The target was a DALR domain-containing protein from Bacillota.

Target sequence: IQTDDGEYVEEAHEDEWLEQLTELKQAFEDDMDDDFNTANAITTFHELAKRANIYLAKETVSINVLREFLSMMRLFAEVLGLKLGNTQSDSLDDSEVEALIEERLQARNERNFARADEIRDILKEKNIILEDTAQGTRFRRG

Starting binder sequence: SELEELFQEAMELAKALADRIERRIDEKGDDYEEIAELLQIVIKIFVKALDIYTDDDSERSEKKLEEIIEEINDELDELENN

In silico complex, binder last:
């Protein structure tokens, strides 16, 4: 017979949930190690939130699991918040990118292909991908 | 930028809310139903802030982040008064 005060939480259930959280933490660390893949890291954050909602729907929960969920939410949000903010400080902003694109167009018009290639390399090094369209050159961040 | 500053403020306040909830867990360790509700709030706030930050409409995102910041401050005030 189970009580609702949490003192009799099954150890096997607690261990299973803590193991799931360890796996998510490893996945998040792998996402960040692989050239800071923010999209995958955000996906892992959403998975953590999904599993937390599943756990919180249970009738009986462990305080240790609750603390671990909270700790991991805090950690993931902090890392994502720092990386998202700091990535823009380490990269070119949109106006700087547009200025380089315009300079590249000017260099090509002047047949200065060495400068145009140099600008493409600069943008590539900053993970900016150029797309030549019928309406001009656009960019996206990779 | 202003969006980045708002996002950082929202994340710092959400972390403060999470810290307050952890202290509430220490104080009321036998009220798991209340603790679970508070954790759900934290989860929703963090997810909302991330979704807003990745939205490509920066003016709309700034307004939504301001709303999240106000929501977090309201929750912090409620926790201090209870």

All structures and binding outcomes described here were predicted by computation, and none was measured.

## Candidate 1: F46M

Adding F46M to the binder was predicted to make binding much tighter. In the binder's second helix, F46 had rested against the target's F45, M73 and A77. Methionine kept all three and also reached F76, suggesting that a flexible chain fitted this hydrophobic patch better than a rigid ring. Elsewhere, binder E4 gained the target's G85 and T87, and binder F7 gained L80, although binder K15 lost its salt bridge to E78. The candidate became the running best.

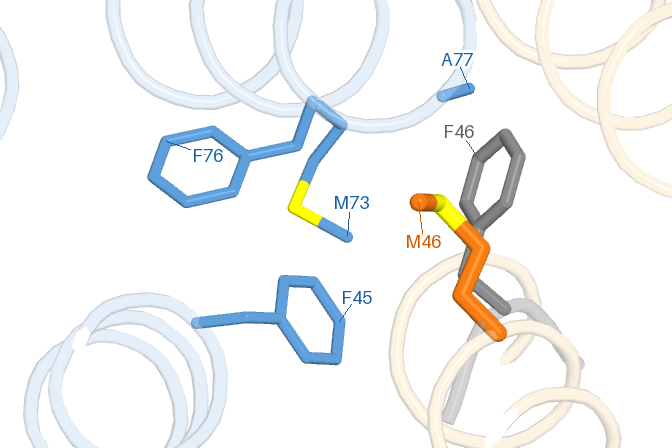
F46M beside the target's F45, M73, F76 and A77, with the old side chain in gray, the new one in orange and target residues in blue. In every panel, a dashed line is a polar contact in that particular model; the text follows the consensus of the predictions, so the two can differ.

## Candidate 2: M11W/Y53L

As far as binding the target went, M11W/Y53L was computed to be strongly detrimental. In the first helix, tryptophan kept methionine's contacts with the target's A77 and G81 and added a hydrogen bond to the A77 backbone. In the second, leucine still touched the target's L84 but lacked the hydroxyl to bond to its backbone. The recent gains at binder E4 and F7 vanished. Excess bulk, the missing bond or both could have been responsible.

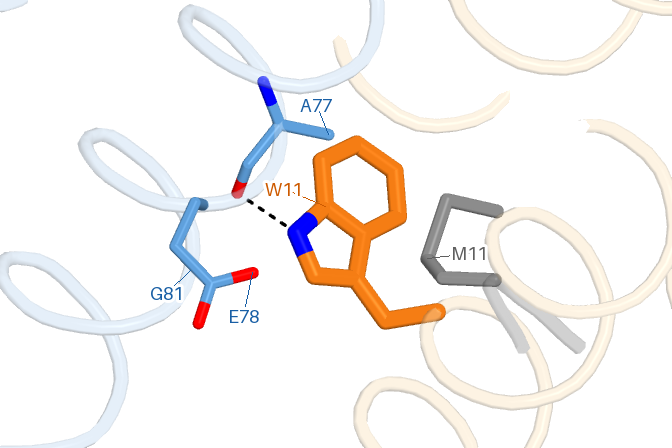
M11W with the target's A77, E78 and G81.

## Candidate 3: A18W/Y53V

Predicted affinity following A18W/Y53V, with the running best as reference, decreased sharply. Binder A18, in the first helix, had lain against the target's R74. Tryptophan touched L70, M73 and L84 as well, but in a shifted binding pose, while valine at 53 lost both the packing and the hydrogen bond with the target's L84. The large ring may have forced the rearrangement, though the two replacements were not separated.

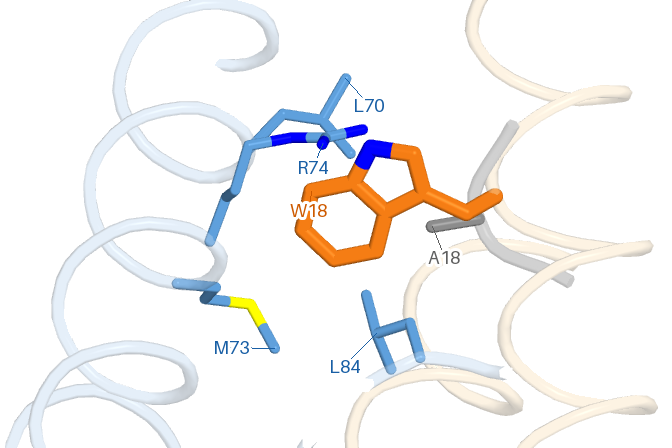
A18W among the target's L70, M73, R74 and L84.

## Candidate 4: E4S

Adding E4S was expected to leave binding about the same. Near the start of the first helix, E4 had touched the target's loop residues G85 and T87, hydrogen bonding to the latter. The shorter serine kept only G85, so the bond to T87 apparently contributed little. The running best still carried F46M alone.

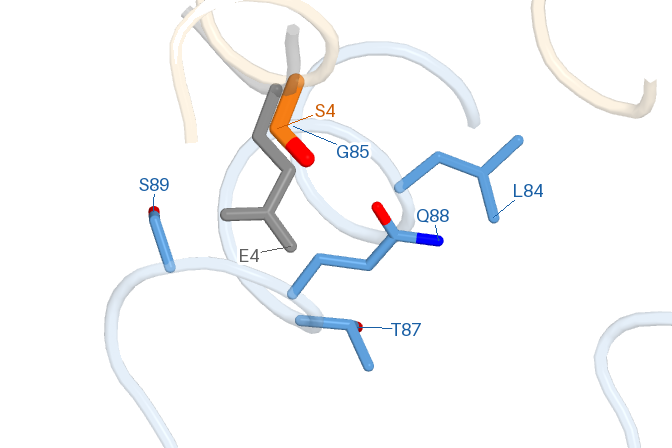
E4S near the target's L84, G85, T87, Q88 and S89.

## Candidate 5: Y32E/I43L

For target binding, Y32E/I43L was modelled as neutral. Both positions lay in the second helix. Tyrosine at 32 had touched the target's I63, and glutamate touched V61 and L66 too. Leucine at 43 retained the target's A49 and M73 but lost A52. Binder K15 recovered its salt bridge to the target's E78, yet these exchanges brought no net advantage.

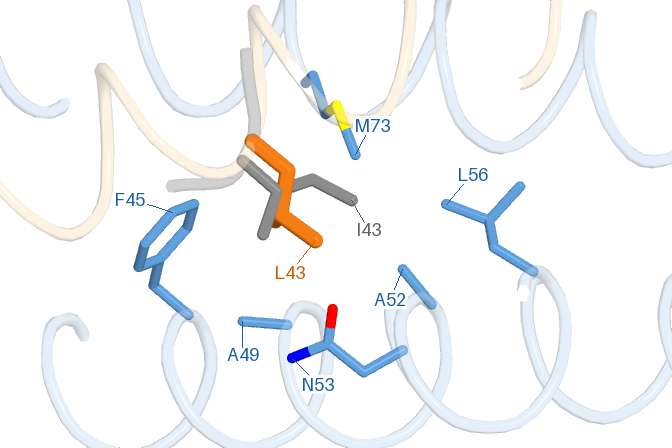
I43L with the target's F45, A49, A52, N53, L56 and M73.

## Candidate 6: A18S

Relative to the running best, predicted affinity following A18S fell steeply. Serine touched the target's R74 as alanine had, but the pose shifted, and binder E4 and F7 lost their contacts with the target's G85, T87 and L80. Serine is more polar and less favorable to a helix, either of which might have unsettled this site. Taken with the tryptophan candidate, the result suggested that position 18 needed to be both small and nonpolar.

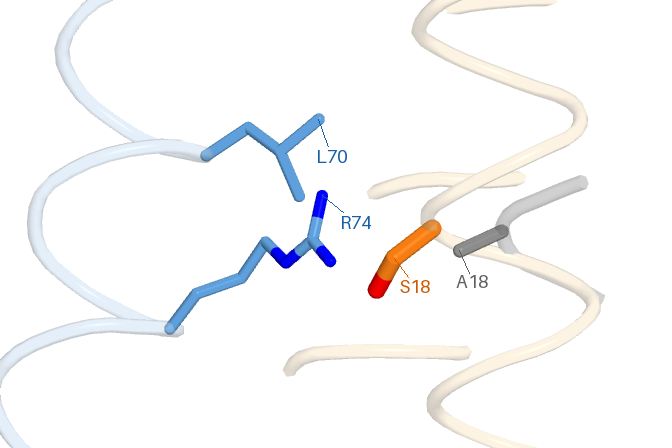
A18S near the target's L70 and R74, with the old binder laid onto the new pose.

## Candidate 7: E5R/L50I

Adding E5R/L50I was predicted to make little difference to binding. E5, in the first helix, had only grazed the target's G85, and arginine found no lasting partner. In the second helix, isoleucine met the target's I42 and F45 just as leucine had, preserving the hydrophobic contact.

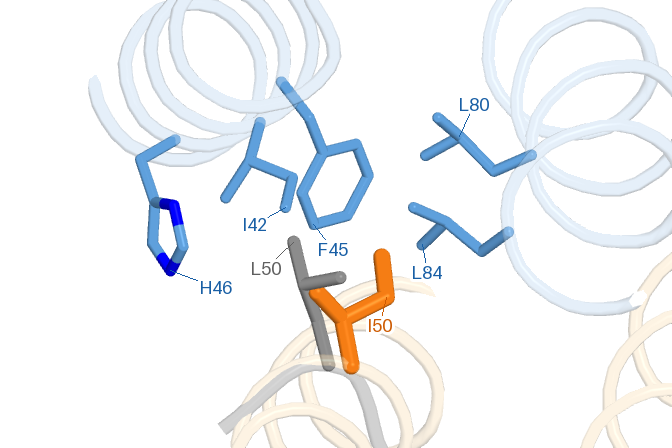
L50I with the target's I42, F45, H46, L80 and L84.

## Candidate 8: L50I

As far as binding went, L50I alone was computed to be neutral. The contacts with the target's I42 and F45 again survived, although binder E4 lost T87 and binder F7 lost L80. This patch seemed to accept either branching pattern in an aliphatic side chain of this size.

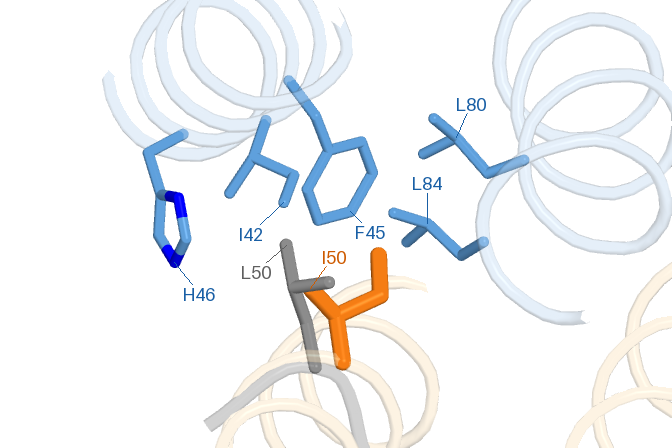
L50I, as a single replacement, beside the target's I42, F45, H46, L80 and L84.

## Candidate 9: F7Y/M46L

Predicted affinity following F7Y/M46L decreased against the running best. F7, in the first helix, had nestled against the target's L80, G81 and L84. In a shifted pose, tyrosine instead touched L82 and hydrogen bonded to the backbone of G81 and K83. Leucine at 46 kept the target's M73 and A77 and gained L84, but lost F45 and F76. The new polar bonds apparently did not repay the disturbed packing, though neither replacement could be blamed alone.

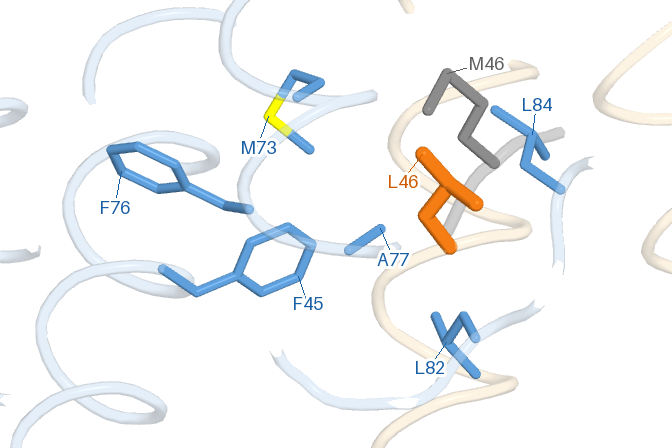
M46L among the target's F45, M73, F76, A77, L82 and L84.

## Candidate 10: E5Y/E22G

Adding E5Y/E22G was expected to make binding no different. Tyrosine at 5, like glutamate, merely brushed the target's G85. Farther along the first helix, glycine abolished the salt bridges from E22 to the target's R67 and R74, leaving a faint contact with L70. Such ion pairs may have been worth little because water competes for charged groups.

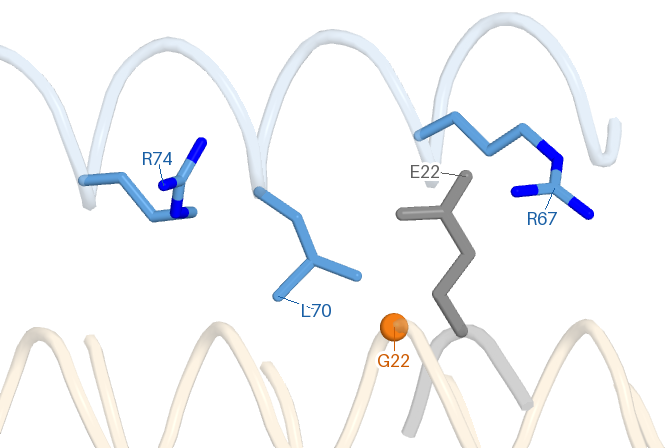
E22G facing the target's R67, L70 and R74.

## Candidate 11: E2R

With respect to target binding, E2R was predicted to be neutral. Neither glutamate nor arginine at this tip of the first helix held a contact with the target, so the reversed charge had no evident partner to attract or repel.

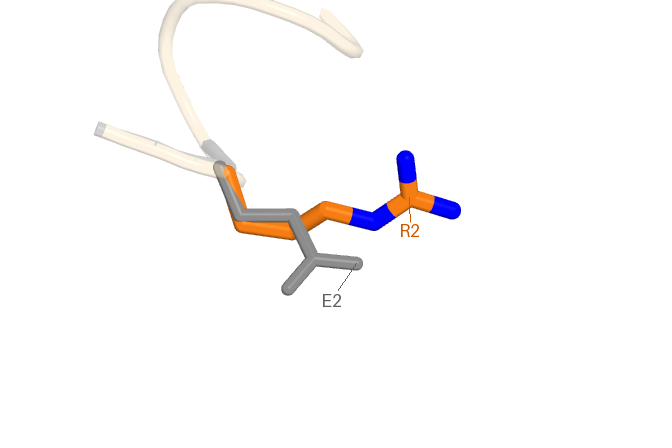
E2R, with no target residue close enough to be drawn.

## Candidate 12: E75V

Computed affinity following E75V was maintained at about the level of the running best. Position 75 lay in the third helix and did not engage the target with either side chain. Binder A18 lost its contact with the target's R74, without evident cost.

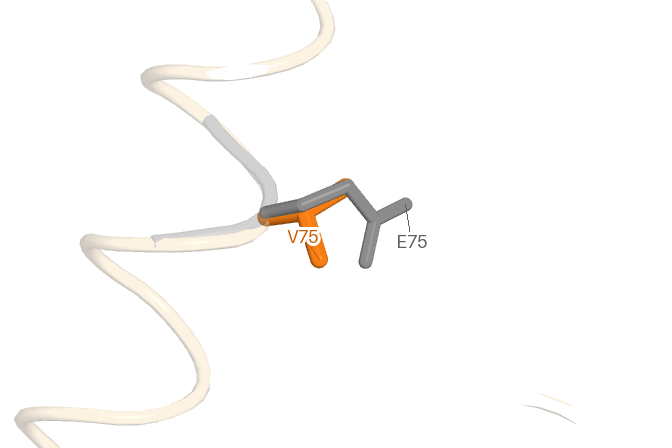
E75V, with the old binder laid onto the new pose and no target residue near enough to be drawn.

## Candidate 13: E4D

Adding E4D was predicted to leave binding essentially unchanged. Aspartate kept the charge but, one carbon shorter, lost the hydrogen bond to the target's T87 and only skimmed L84, G85 and Q88. As with serine, a looser hold on this loop seemed harmless.

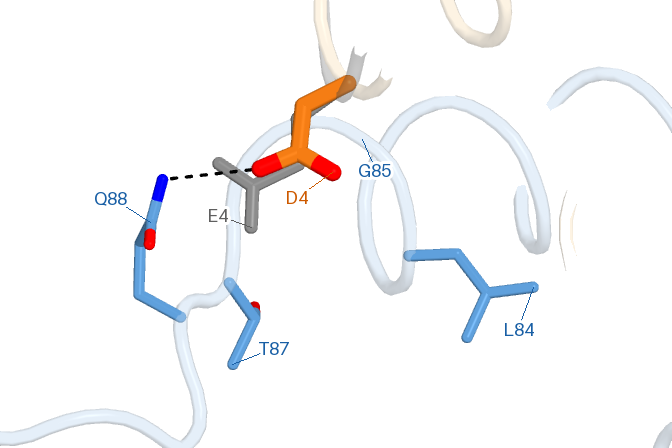
E4D near the target's L84, G85, T87 and Q88.

## Candidate 14: K15V/A36V

As far as binding the target went, K15V/A36V was modelled as beneficial. In the first helix, valine covered the same target residues as lysine, R74, A77 and E78, without placing a positive charge near the arginine. In the second, A36 had scarcely reached the target's L56, whereas valine pressed against both L56 and L66. Binder A18 gained the target's L70, while binder E22 lost its salt bridge to R74.

Fuller nonpolar packing was a plausible explanation, but neither replacement was tested alone. Both joined F46M in the new running best.

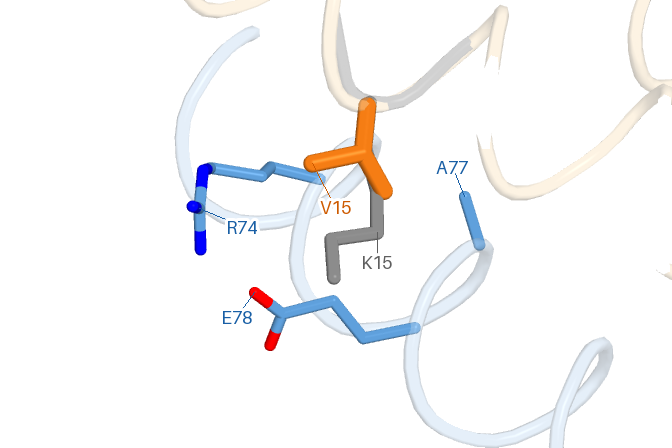
K15V against the target's R74, A77 and E78, with the old binder laid onto the new pose.

## Candidate 15: E5R/D51N

With the new running best as reference, predicted affinity following E5R/D51N held steady. Binder E5 now rested on the target's N86, which arginine hardly touched. In the second helix, D51 had hydrogen bonded to the target's H46, and uncharged asparagine kept only a marginal contact. Neither polar interaction appeared essential.

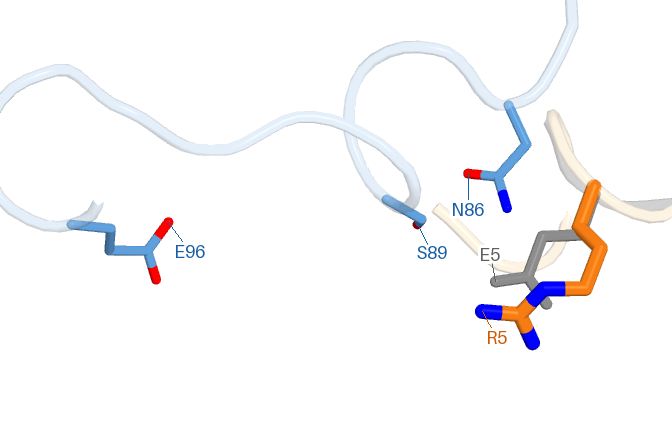
E5R near the target's N86, S89 and E96.

## Candidate 16: E5R

Adding E5R by itself was expected to make no real difference to binding. Contact with the target's N86 again loosened, and binder I35 lost the target's L66. The result supported the view that position 5 was peripheral and tolerated either charge.

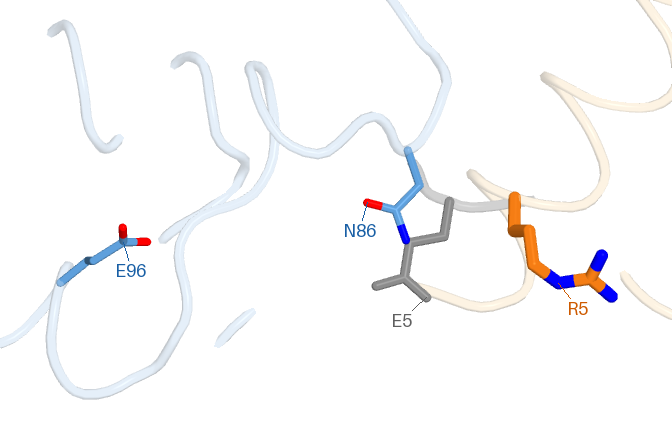
E5R, as a single replacement, with the target's N86 and E96.

## Candidate 17: V42F/I43M

For binding the target, V42F/I43M was computed to be neutral. In the second helix, phenylalanine at 42 touched only the target's M73, as valine had. Methionine at 43 kept the target's A49 and M73 but gave up A52. Binder M46 lost M73 and binder A18 lost L70, so the added bulk seemed to redistribute the packing without improving it.

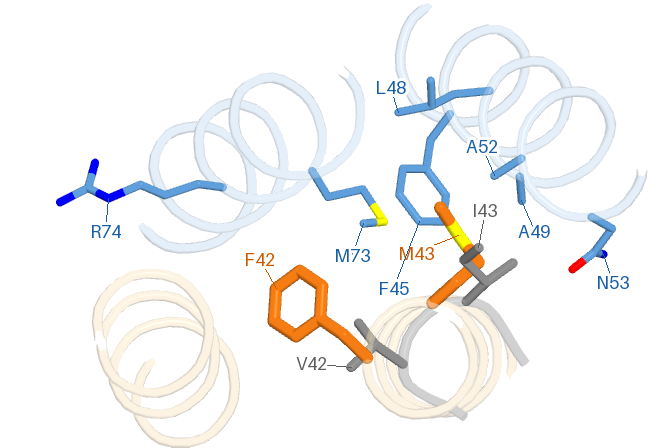
V42F/I43M among the target's F45, L48, A49, A52, N53, M73 and R74.

## Candidate 18: E4S/L39M

Predicted affinity following E4S/L39M stayed close to that of the running best. Serine at 4 kept the target's G85. In the second helix, methionine at 39 retained leucine's contacts with the target's L56, L66 and L70 and extended to F69 and M73. Losses elsewhere, including the hydrogen bond from binder Q8 to the backbone of the target's N86, may have offset this wider reach.

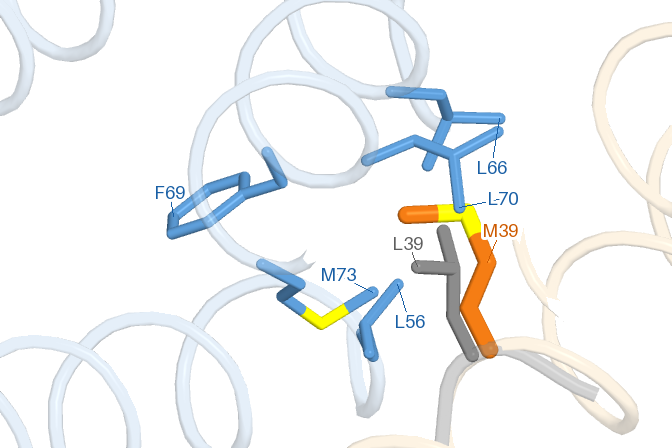
L39M with the target's L56, L66, F69, L70 and M73.

## Candidate 19: E4S

Adding E4S alone was predicted to leave binding much as it was. Serine again touched the target's G85, as glutamate had. The bond from binder Q8 to the target's N86 disappeared here too, without a penalty. L39M had therefore not been needed to compensate for that loss, and appeared to add little itself.

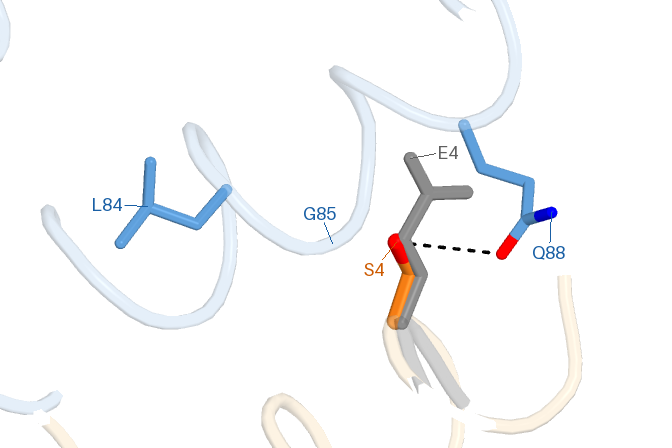
E4S near the target's L84, G85 and Q88, with the old binder laid onto the new pose.

## The overall best design

The best design was candidate 14, carrying K15V/A36V/F46M. It was predicted to bind far better than the starting binder, with a confidently modelled interface.

Final sequence: SELEELFQEAMELAVALADRIERRIDEKGDDYEEIVELLQIVIKIMVKALDIYTDDDSERSEKKLEEIIEEINDELDELENN

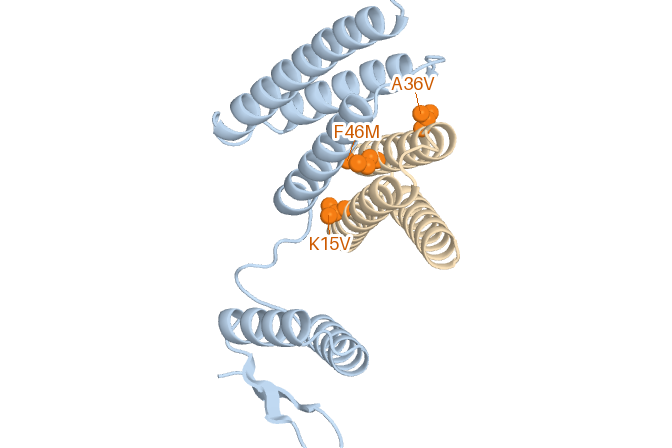
The whole final complex, with the target in pale blue, the binder in pale orange and the side chains that differ from the start as orange spheres.

## What the target wanted from a binder

The predictions favored close nonpolar packing from the binder's first two helices. The clearest preferences were flexible methionine at 46, against the target's F45, M73, F76 and A77, and small alanine at 18, beside L70 and R74. Valines at 15 and 36 helped as a pair, the first lying across the target's R74, A77 and E78, the second meeting L56 and L66. Binder positions 39, 42, 43 and 50 extended the hydrophobic surface and accepted the other nonpolar side chains tried.

The predictions also favored retaining binder F7, M11 and Y53, which met the target from A77 to L84, with Y53 bonding to the L84 backbone. This evidence was less direct, because each was replaced only in a pair.

Binder positions 2, 4, 5 and 75 were permissive, and the polar contacts of E22 and D51 seemed dispensable. The changes to avoid were serine at 18, probably bulk there too, and the combinations that removed Y53 or altered F7 and M46 together. Extra contacts or hydrogen bonds were a poor guide by themselves, and every candidate that shifted the pose was predicted to bind more weakly.